An arginine on a helix of the thiamine biosynthesis protein ThiS sat at the heart of the site studied here, facing acidic side chains from an antibody Fv. All structures and changes in binding described below were predicted, not measured.

Target sequence: MPRIAFTTHLEALGPVDPTPYAARTVDELLKAVAADYPRITAYVLDDQRRVRKHIAIFVDDVMQPRETALATLLDDDSEVYVMQALSGG

Starting Fv: VH: EVQLVESGGGLVKPGGSLRLSCAASGFTLGEYDMHWVRQTPEKRLEWVATIFAFEDTTYFPDSVKGRFTISRDNAKNSLYLQMNSLRAEDTAVYYCARGFSYEYSRGYYDLDVWGQGTTVTVSS VL: DIVMTQTPLSLSVTPGQPASISCKSSQRVQNKDGNNYLNWYLQKPGQSPQLLIYYASNRYSGVPDRFSGSGSGTDFTLKISRVEAEDVGVYYCMQDWSEEYTFGGGTKVEIK

Structure prediction before any mutation:
Amino acid sequence: MPRIAFTTHLEALGPVDPTPYAARTVDELLKAVAADYPRITAYVLDDQRRVRKHIAIFVDDVMQPRETALATLLDDDSEVYVMQALSGG
Amino acid sequence: EVQLVESGGGLVKPGGSLRLSCAASGFTLGEYDMHWVRQTPEKRLEWVATIFAFEDTTYFPDSVKGRFTISRDNAKNSLYLQMNSLRAEDTAVYYCARGFSYEYSRGYYDLDVWGQGTTVTVSS
Amino acid sequence: DIVMTQTPLSLSVTPGQPASISCKSSQRVQNKDGNNYLNWYLQKPGQSPQLLIYYASNRYSGVPDRFSGSGSGTDFTLKISRVEAEDVGVYYCMQDWSEEYTFGGGTKVEIK
């Protein structure tokens, strides 16, 4: 199962230790996390279900583009990391 | 000191519109989730709108969705509630309130700062 | 919607005596790490609400230690170990488990 961890700055929103969830995409992974951490959807995704500008999602140390991040395929060895993106301006 | 000050309340007829303002001081409003909460004449507290930090993602309960709009102006450090198609049940004291911050050092507080409230009366 | 039920509706308390207020949610508001998305507010006469307790049991800055919160999952309690005159007002619980915040109906605390 892929693993997900959140930076310590987001510890109220999701797990900070790598936690396994059954998921084939980042989208499925976030839905599975939301069952355990209900606020995660509103803090990570906008009302169009896109990654919010101040959030970065990494899969195997590769930052995912905002428009395609949720569709990123995951395998059993995938490591997903969620953090605040520092200033974009 | 951290402060929120609401204004713009008043008497309005059913079907009318009203715009509420909330001026923030002592903190950067755009770095916090911001909310409007109303208190009915029966003293029930009801959440009515949220705007998220850093972006303009918004949420509303079904009771006001499509009639109310929340916005902010970061340059003026101010929050707004536009209320349209007002009904008698919208009669309340409206508070703006500060929500969650993503900054670790600020803690994990929700609705930790409230304004004094502004009264909206919807009556024929 | 998550329904928050407070009991009692009112309390009349002799100064210096304890008070206890119950709040029950219609569903669990506790995450996998054991954090409870349950807050307590006090509205003193003529004032706006003020935060007392967050995450069910943590006192907000400046809140006296005679206030304590407890409970988990669906059942929560606010206790005042020794009620003082300044504690008079209406107490509300609130869940921020979801984006759709809901409040309890309130508990009025008076001095007798």

Numbering is sequential along each chain. Antibody residues are labelled heavy or light; unlabelled ones, like that arginine, R39, are the target's. Each round mutated the working design, initially the starting Fv.

Round 1 combined heavy Y104F with light N31I/D96S. Heavy Y104 had grazed H9, light N31 had rested on Y37, and light D96 had salt-bridged R39. The mutations seemed to hurt predicted binding and were dropped. No reliable complex emerged, perhaps because R39 lost a countercharge.

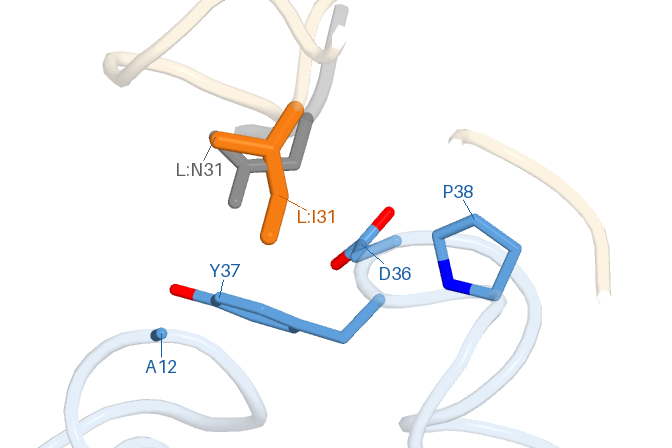
Light N31I near A12, D36, Y37 and P38, with the old side chain gray, the new orange and target residues blue. Only one of the repeated predictions is pictured each time, with dashes for its possible hydrogen bonds; some don't hold up in repeat predictions, and the text doesn't count them.

Round 2 tried heavy E55S/F100L with light K32L. Heavy E55 had salt-bridged R52, heavy F100 had touched Y43, and light K32 had paired with D36. Recognition was expected to deteriorate, so the working design stood. The pose was uncertain, but removing charge pairs was a plausible cost.

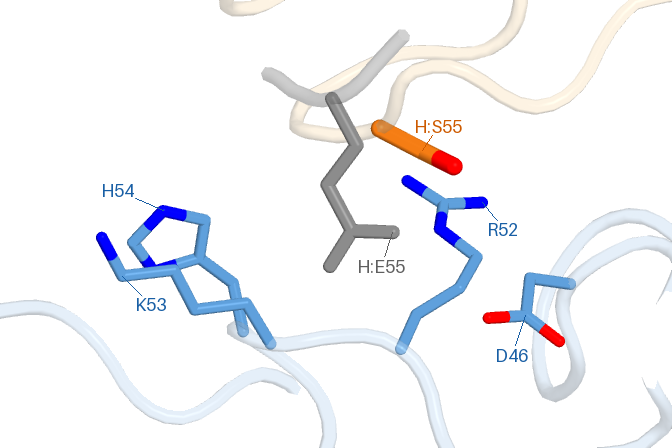
Heavy E55S near D46, R52, K53 and H54.

Round 3 made heavy Y108F with light Y37H/E99L. The tyrosines had hydrogen-bonded to E11 and the A12 backbone, respectively, and the glutamate had touched A42. In our computational screen, the set was predicted to strengthen binding and was kept. Both hydrogen bonds vanished, but light L99 lay against R39 and A42, and this packing may have compensated.

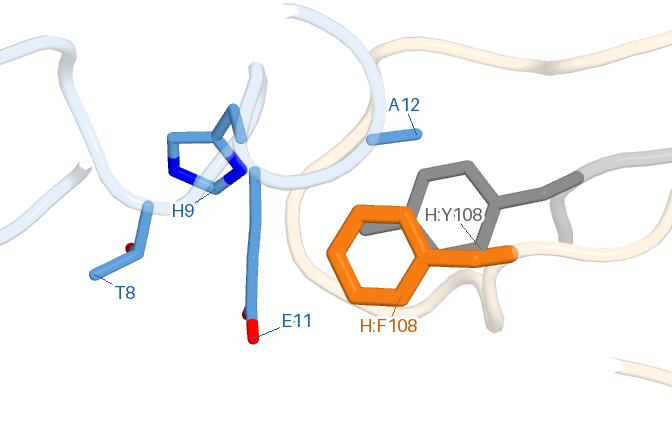
Heavy Y108F near T8, H9, E11 and A12.

Round 4 tested heavy F108K with light N31Y/H37M, at positions touching E11, Y37 and A12, respectively. This seemed not to matter for modelled binding and was set aside. Light Y31 added contact with P38 while light M37 drew back from A12, possibly an even trade.

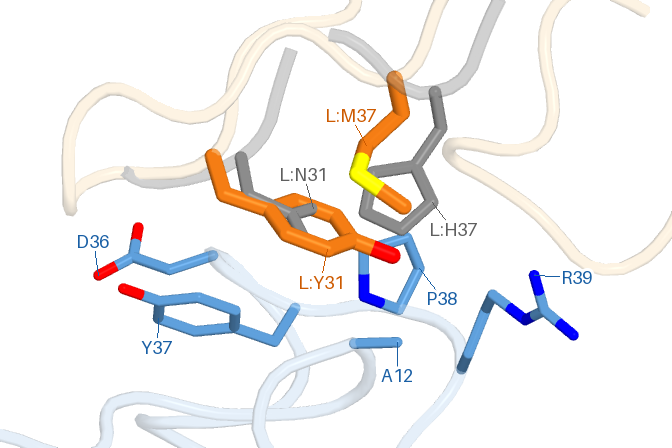
Light N31Y/H37M near A12, Y37, P38 and R39.

Round 5 introduced heavy F52L/F108Y. The first ring had contacted A42, Y43 and R52, the second E11. Recognition was predicted to improve, and both mutations were retained. Heavy L52 kept the same neighbours, suggesting that a ring was unnecessary there. The restored heavy Y108 hydrogen-bonded to E11 and the T8 backbone, which may have helped.

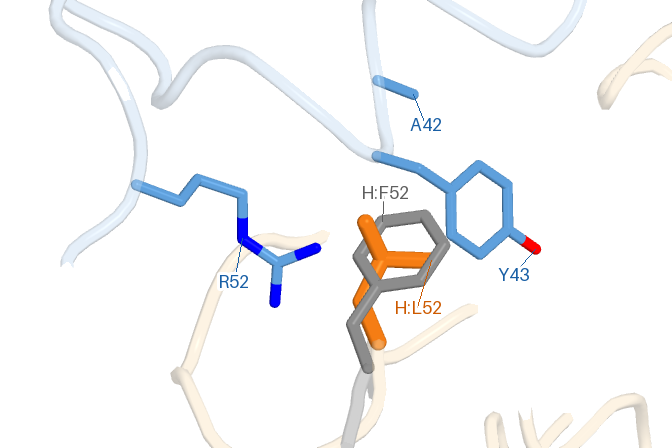
Heavy F52L near A42, Y43 and R52.

Round 6 combined heavy E31R/T57S with light D33N. Heavy E31 had lacked a steady partner, heavy T57 had grazed R52, and the light D33 backbone had bonded to Y37. The screen predicted essentially unchanged binding, and nothing was adopted. Light N33 gained hydrogen bonds to the E11, G14 and V16 backbone, so contacts alone did not explain the tie.

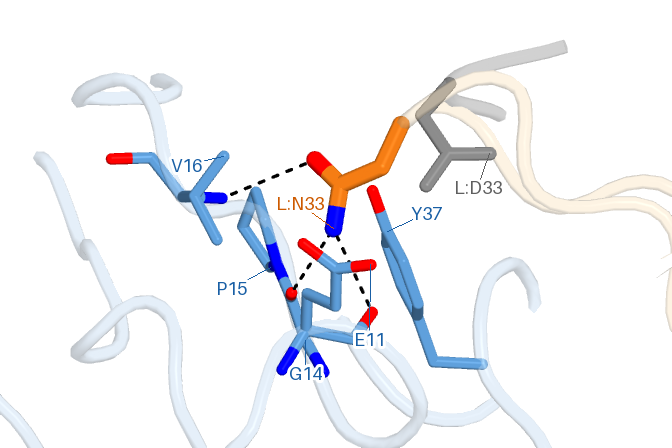
Light D33N near E11, G14, V16 and Y37.

Round 7 tried heavy D33R/L52Y with light Y55F. Heavy D33 had engaged R39 and Y43, heavy L52 had touched A42, Y43 and R52, and light Y55 had brushed A12. Computed binding seemed to suffer badly, and the set was discarded. No dependable pose was found; replacing a salt-bridge partner of R39 with arginine probably brought repulsion.

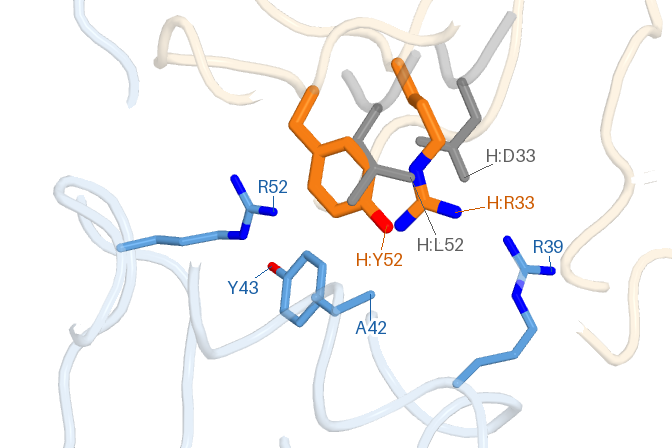
Heavy D33R/L52Y near R39, A42, Y43 and R52.

Round 8 made heavy E103S with light D33N/S98T. Heavy E103 had skimmed H9, light D33 had bonded to Y37, and light S98 had skimmed P38 and R39. Recognition was expected to improve, so all three joined the working design. Light N33 reached the E11 and G14 backbone, and light T98 settled against P38. Since light D33N had also featured in a tie, its companions may have mattered.

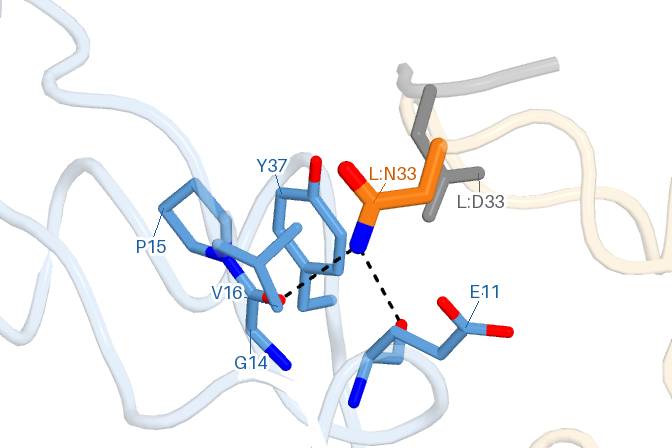
Light D33N beside E11, G14, P15, V16 and Y37.

Round 9 tested heavy Y108N with light K32W/W97L. The tyrosine had engaged H9, the lysine D36 and Y37, and the tryptophan P38. In the screen, these were predicted to weaken binding greatly and were rejected. Without a trustworthy pose, lost aromatic packing and crowding by the new tryptophan remained guesses.

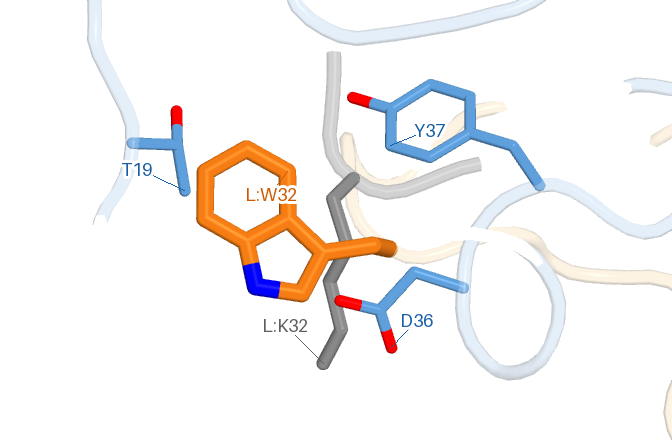
Light K32W near T19, D36 and Y37.

Round 10 introduced heavy S103D/Y104R with light N31Y. Both heavy residues had lain by H9, while light N31 had touched Y37 and bonded to the E11 and A12 backbone. The set seemed to help predicted binding and was carried forward. Heavy D103 still only grazed H9, but heavy R104 contacted T8 and formed a backbone hydrogen bond to H9. Light Y31 spread across L13, Y37, P38 and R39, bonding to the R39 backbone. Broader coverage of both patches was a likely reason.

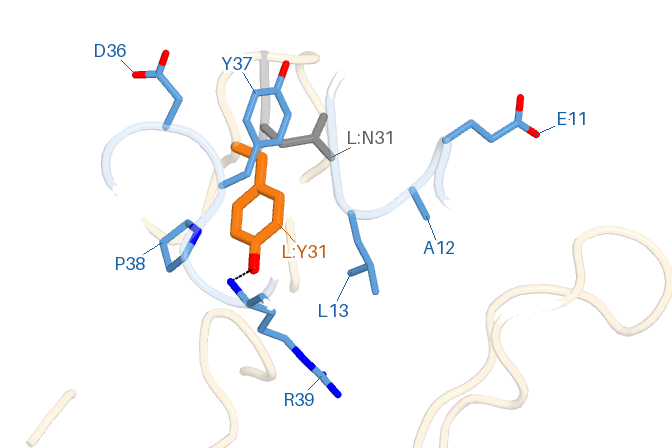
Light N31Y near L13, Y37, P38 and R39.

Round 11 combined heavy E55D/T57H with light L99D. Heavy E55 had spanned R52, K53 and H54, heavy T57 had met D46 and D47, and light L99 had leaned on R39. Recognition was predicted to deteriorate, and the working design stayed. Light D99 gained a salt bridge to R39. Heavy D55 held R52 but lost K53 and H54, suggesting that aspartate was too short.

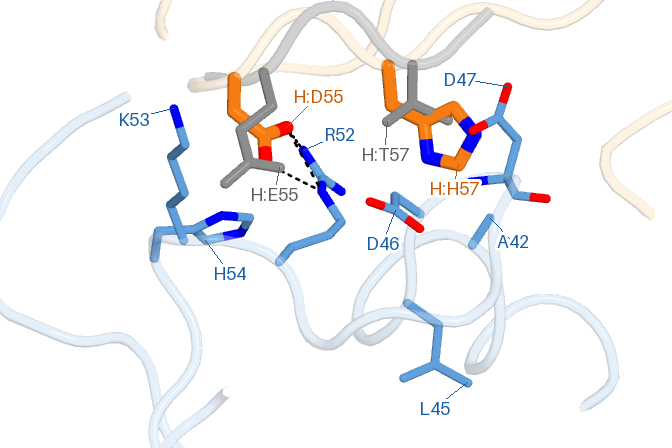
Heavy E55D/T57H near D46, D47, R52, K53 and H54.

Round 12 paired heavy F100P with light L99I. Both old residues had pressed against R39, the phenylalanine also against L13. The screen predicted weaker binding, and neither was kept. Proline made no lasting contact and isoleucine scarcely reached R39, so looser packing probably contributed.

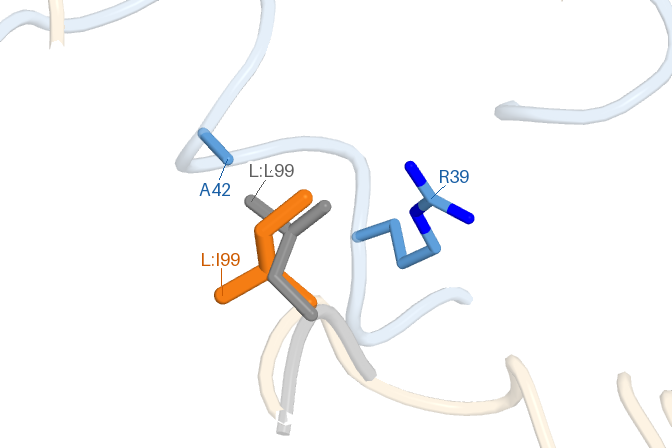
Light L99I near R39 and A42.

Round 13 tried light N33L/H37Y/Y55S. The asparagine had bonded to the E11 backbone, the histidine had brushed A12 and L13, and the tyrosine had covered A12. These seemed to hurt modelled binding severely and were dropped. No reliable structure resulted, though leucine cannot supply an amide's hydrogen bonds and serine offers little packing surface.

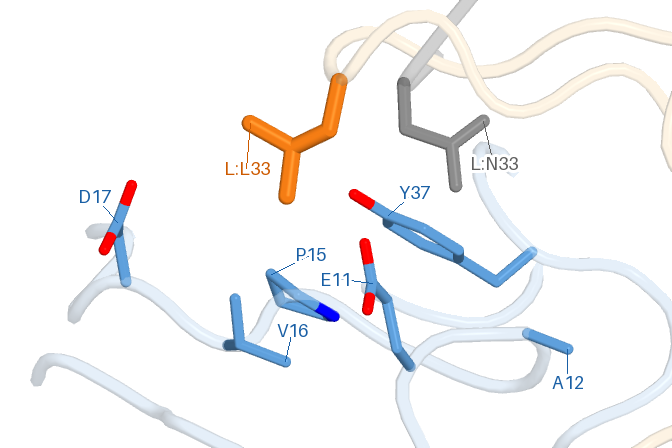
Light N33L near E11, A12, P15 and Y37.

Round 14 made heavy E55L/T57Y/Y102I. The glutamate had held R52 through H54, the threonine D46 and D47, and the tyrosine L10, L13 and Y43. Recognition was expected to deteriorate sharply, so the working design stood. Heavy L55 and heavy Y57 touched R52 without balancing its charge, and heavy I102 left the hydrophobic patch. Either loss could have contributed.

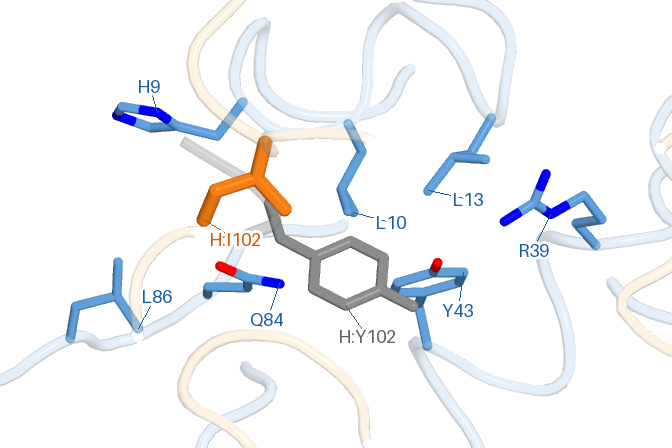
Heavy Y102I near H9, L10, L13, Y43, Q84 and L86.

Round 15 tested heavy D103V with light N35I/W97Y. The aspartate had grazed H9, the asparagine had bonded to the A12 backbone, and the tryptophan had covered P38. Our screen predicted little change in binding, and the set was not adopted. Heavy V103 found L86, light I35 touched A12, and light Y97 stayed on P38. New packing may have offset lost hydrogen bonds.

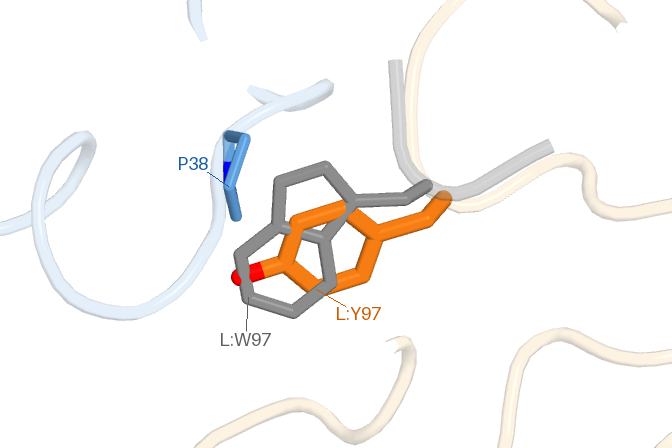
Light W97Y beside P38.

Round 16 introduced light K32N/W97G, where lysine had engaged D36 and Y37 and tryptophan had covered P38. Predicted binding seemed to suffer greatly, and the pair was discarded. Light N32 retained both neighbours, but light G97 hardly reached P38, making the missing ring a likely cause.

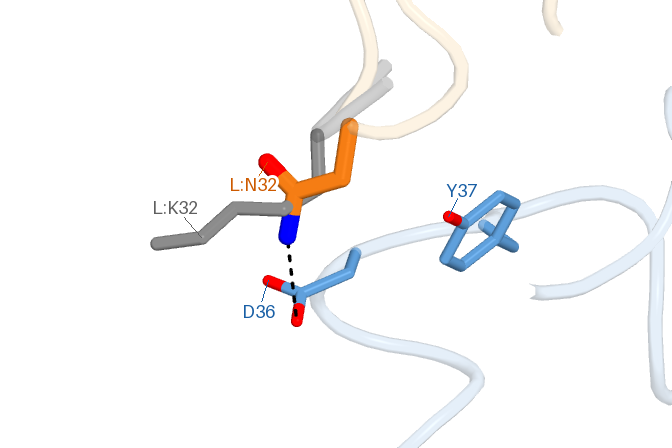
Light K32N near D36 and Y37.

The best design came from round 10 and was predicted to bind far better than the start. It carried heavy F52L/E103D/Y104R and light N31Y/D33N/Y37H/S98T/E99L.

Final Fv: VH: EVQLVESGGGLVKPGGSLRLSCAASGFTLGEYDMHWVRQTPEKRLEWVATILAFEDTTYFPDSVKGRFTISRDNAKNSLYLQMNSLRAEDTAVYYCARGFSYDRSRGYYDLDVWGQGTTVTVSS VL: DIVMTQTPLSLSVTPGQPASISCKSSQRVQYKNGNNHLNWYLQKPGQSPQLLIYYASNRYSGVPDRFSGSGSGTDFTLKISRVEAEDVGVYYCMQDWTLEYTFGGGTKVEIK

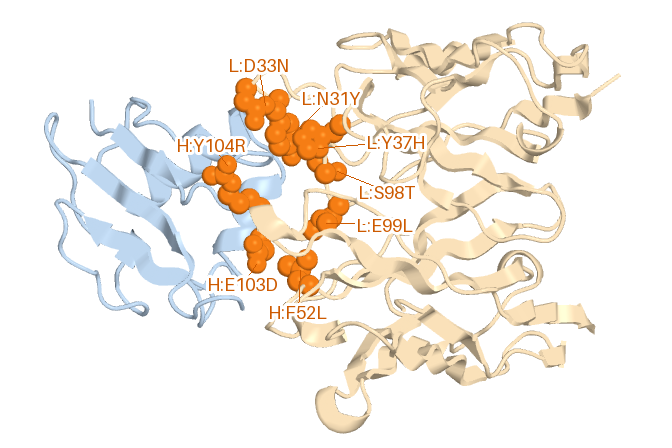
The final complex, with the target pale blue, the antibody pale orange and side chains differing from the start as orange spheres.

No mutation was tested alone, so individual preferences remained inferences. The predictions favored surrounding R39 with aspartates at heavy 33, heavy 110 and light 96, plus packing from heavy F100, light Y31 and light L99. They favored glutamate's charge and reach at heavy 55 for R52 through H54, with leucine nearby at heavy 52. Aromatic rings suited heavy 102, against L10, L13 and Y43, and light 97, against P38. Heavy R104, heavy Y108 and light N33 supplied hydrogen bonds along the loop from T8 to E11, while light K32 held D36. The combinations to avoid were those that removed or reversed the acidic partners of R39 and R52, shortened heavy 55, or stripped rings from the packing around A12, L13 and P38.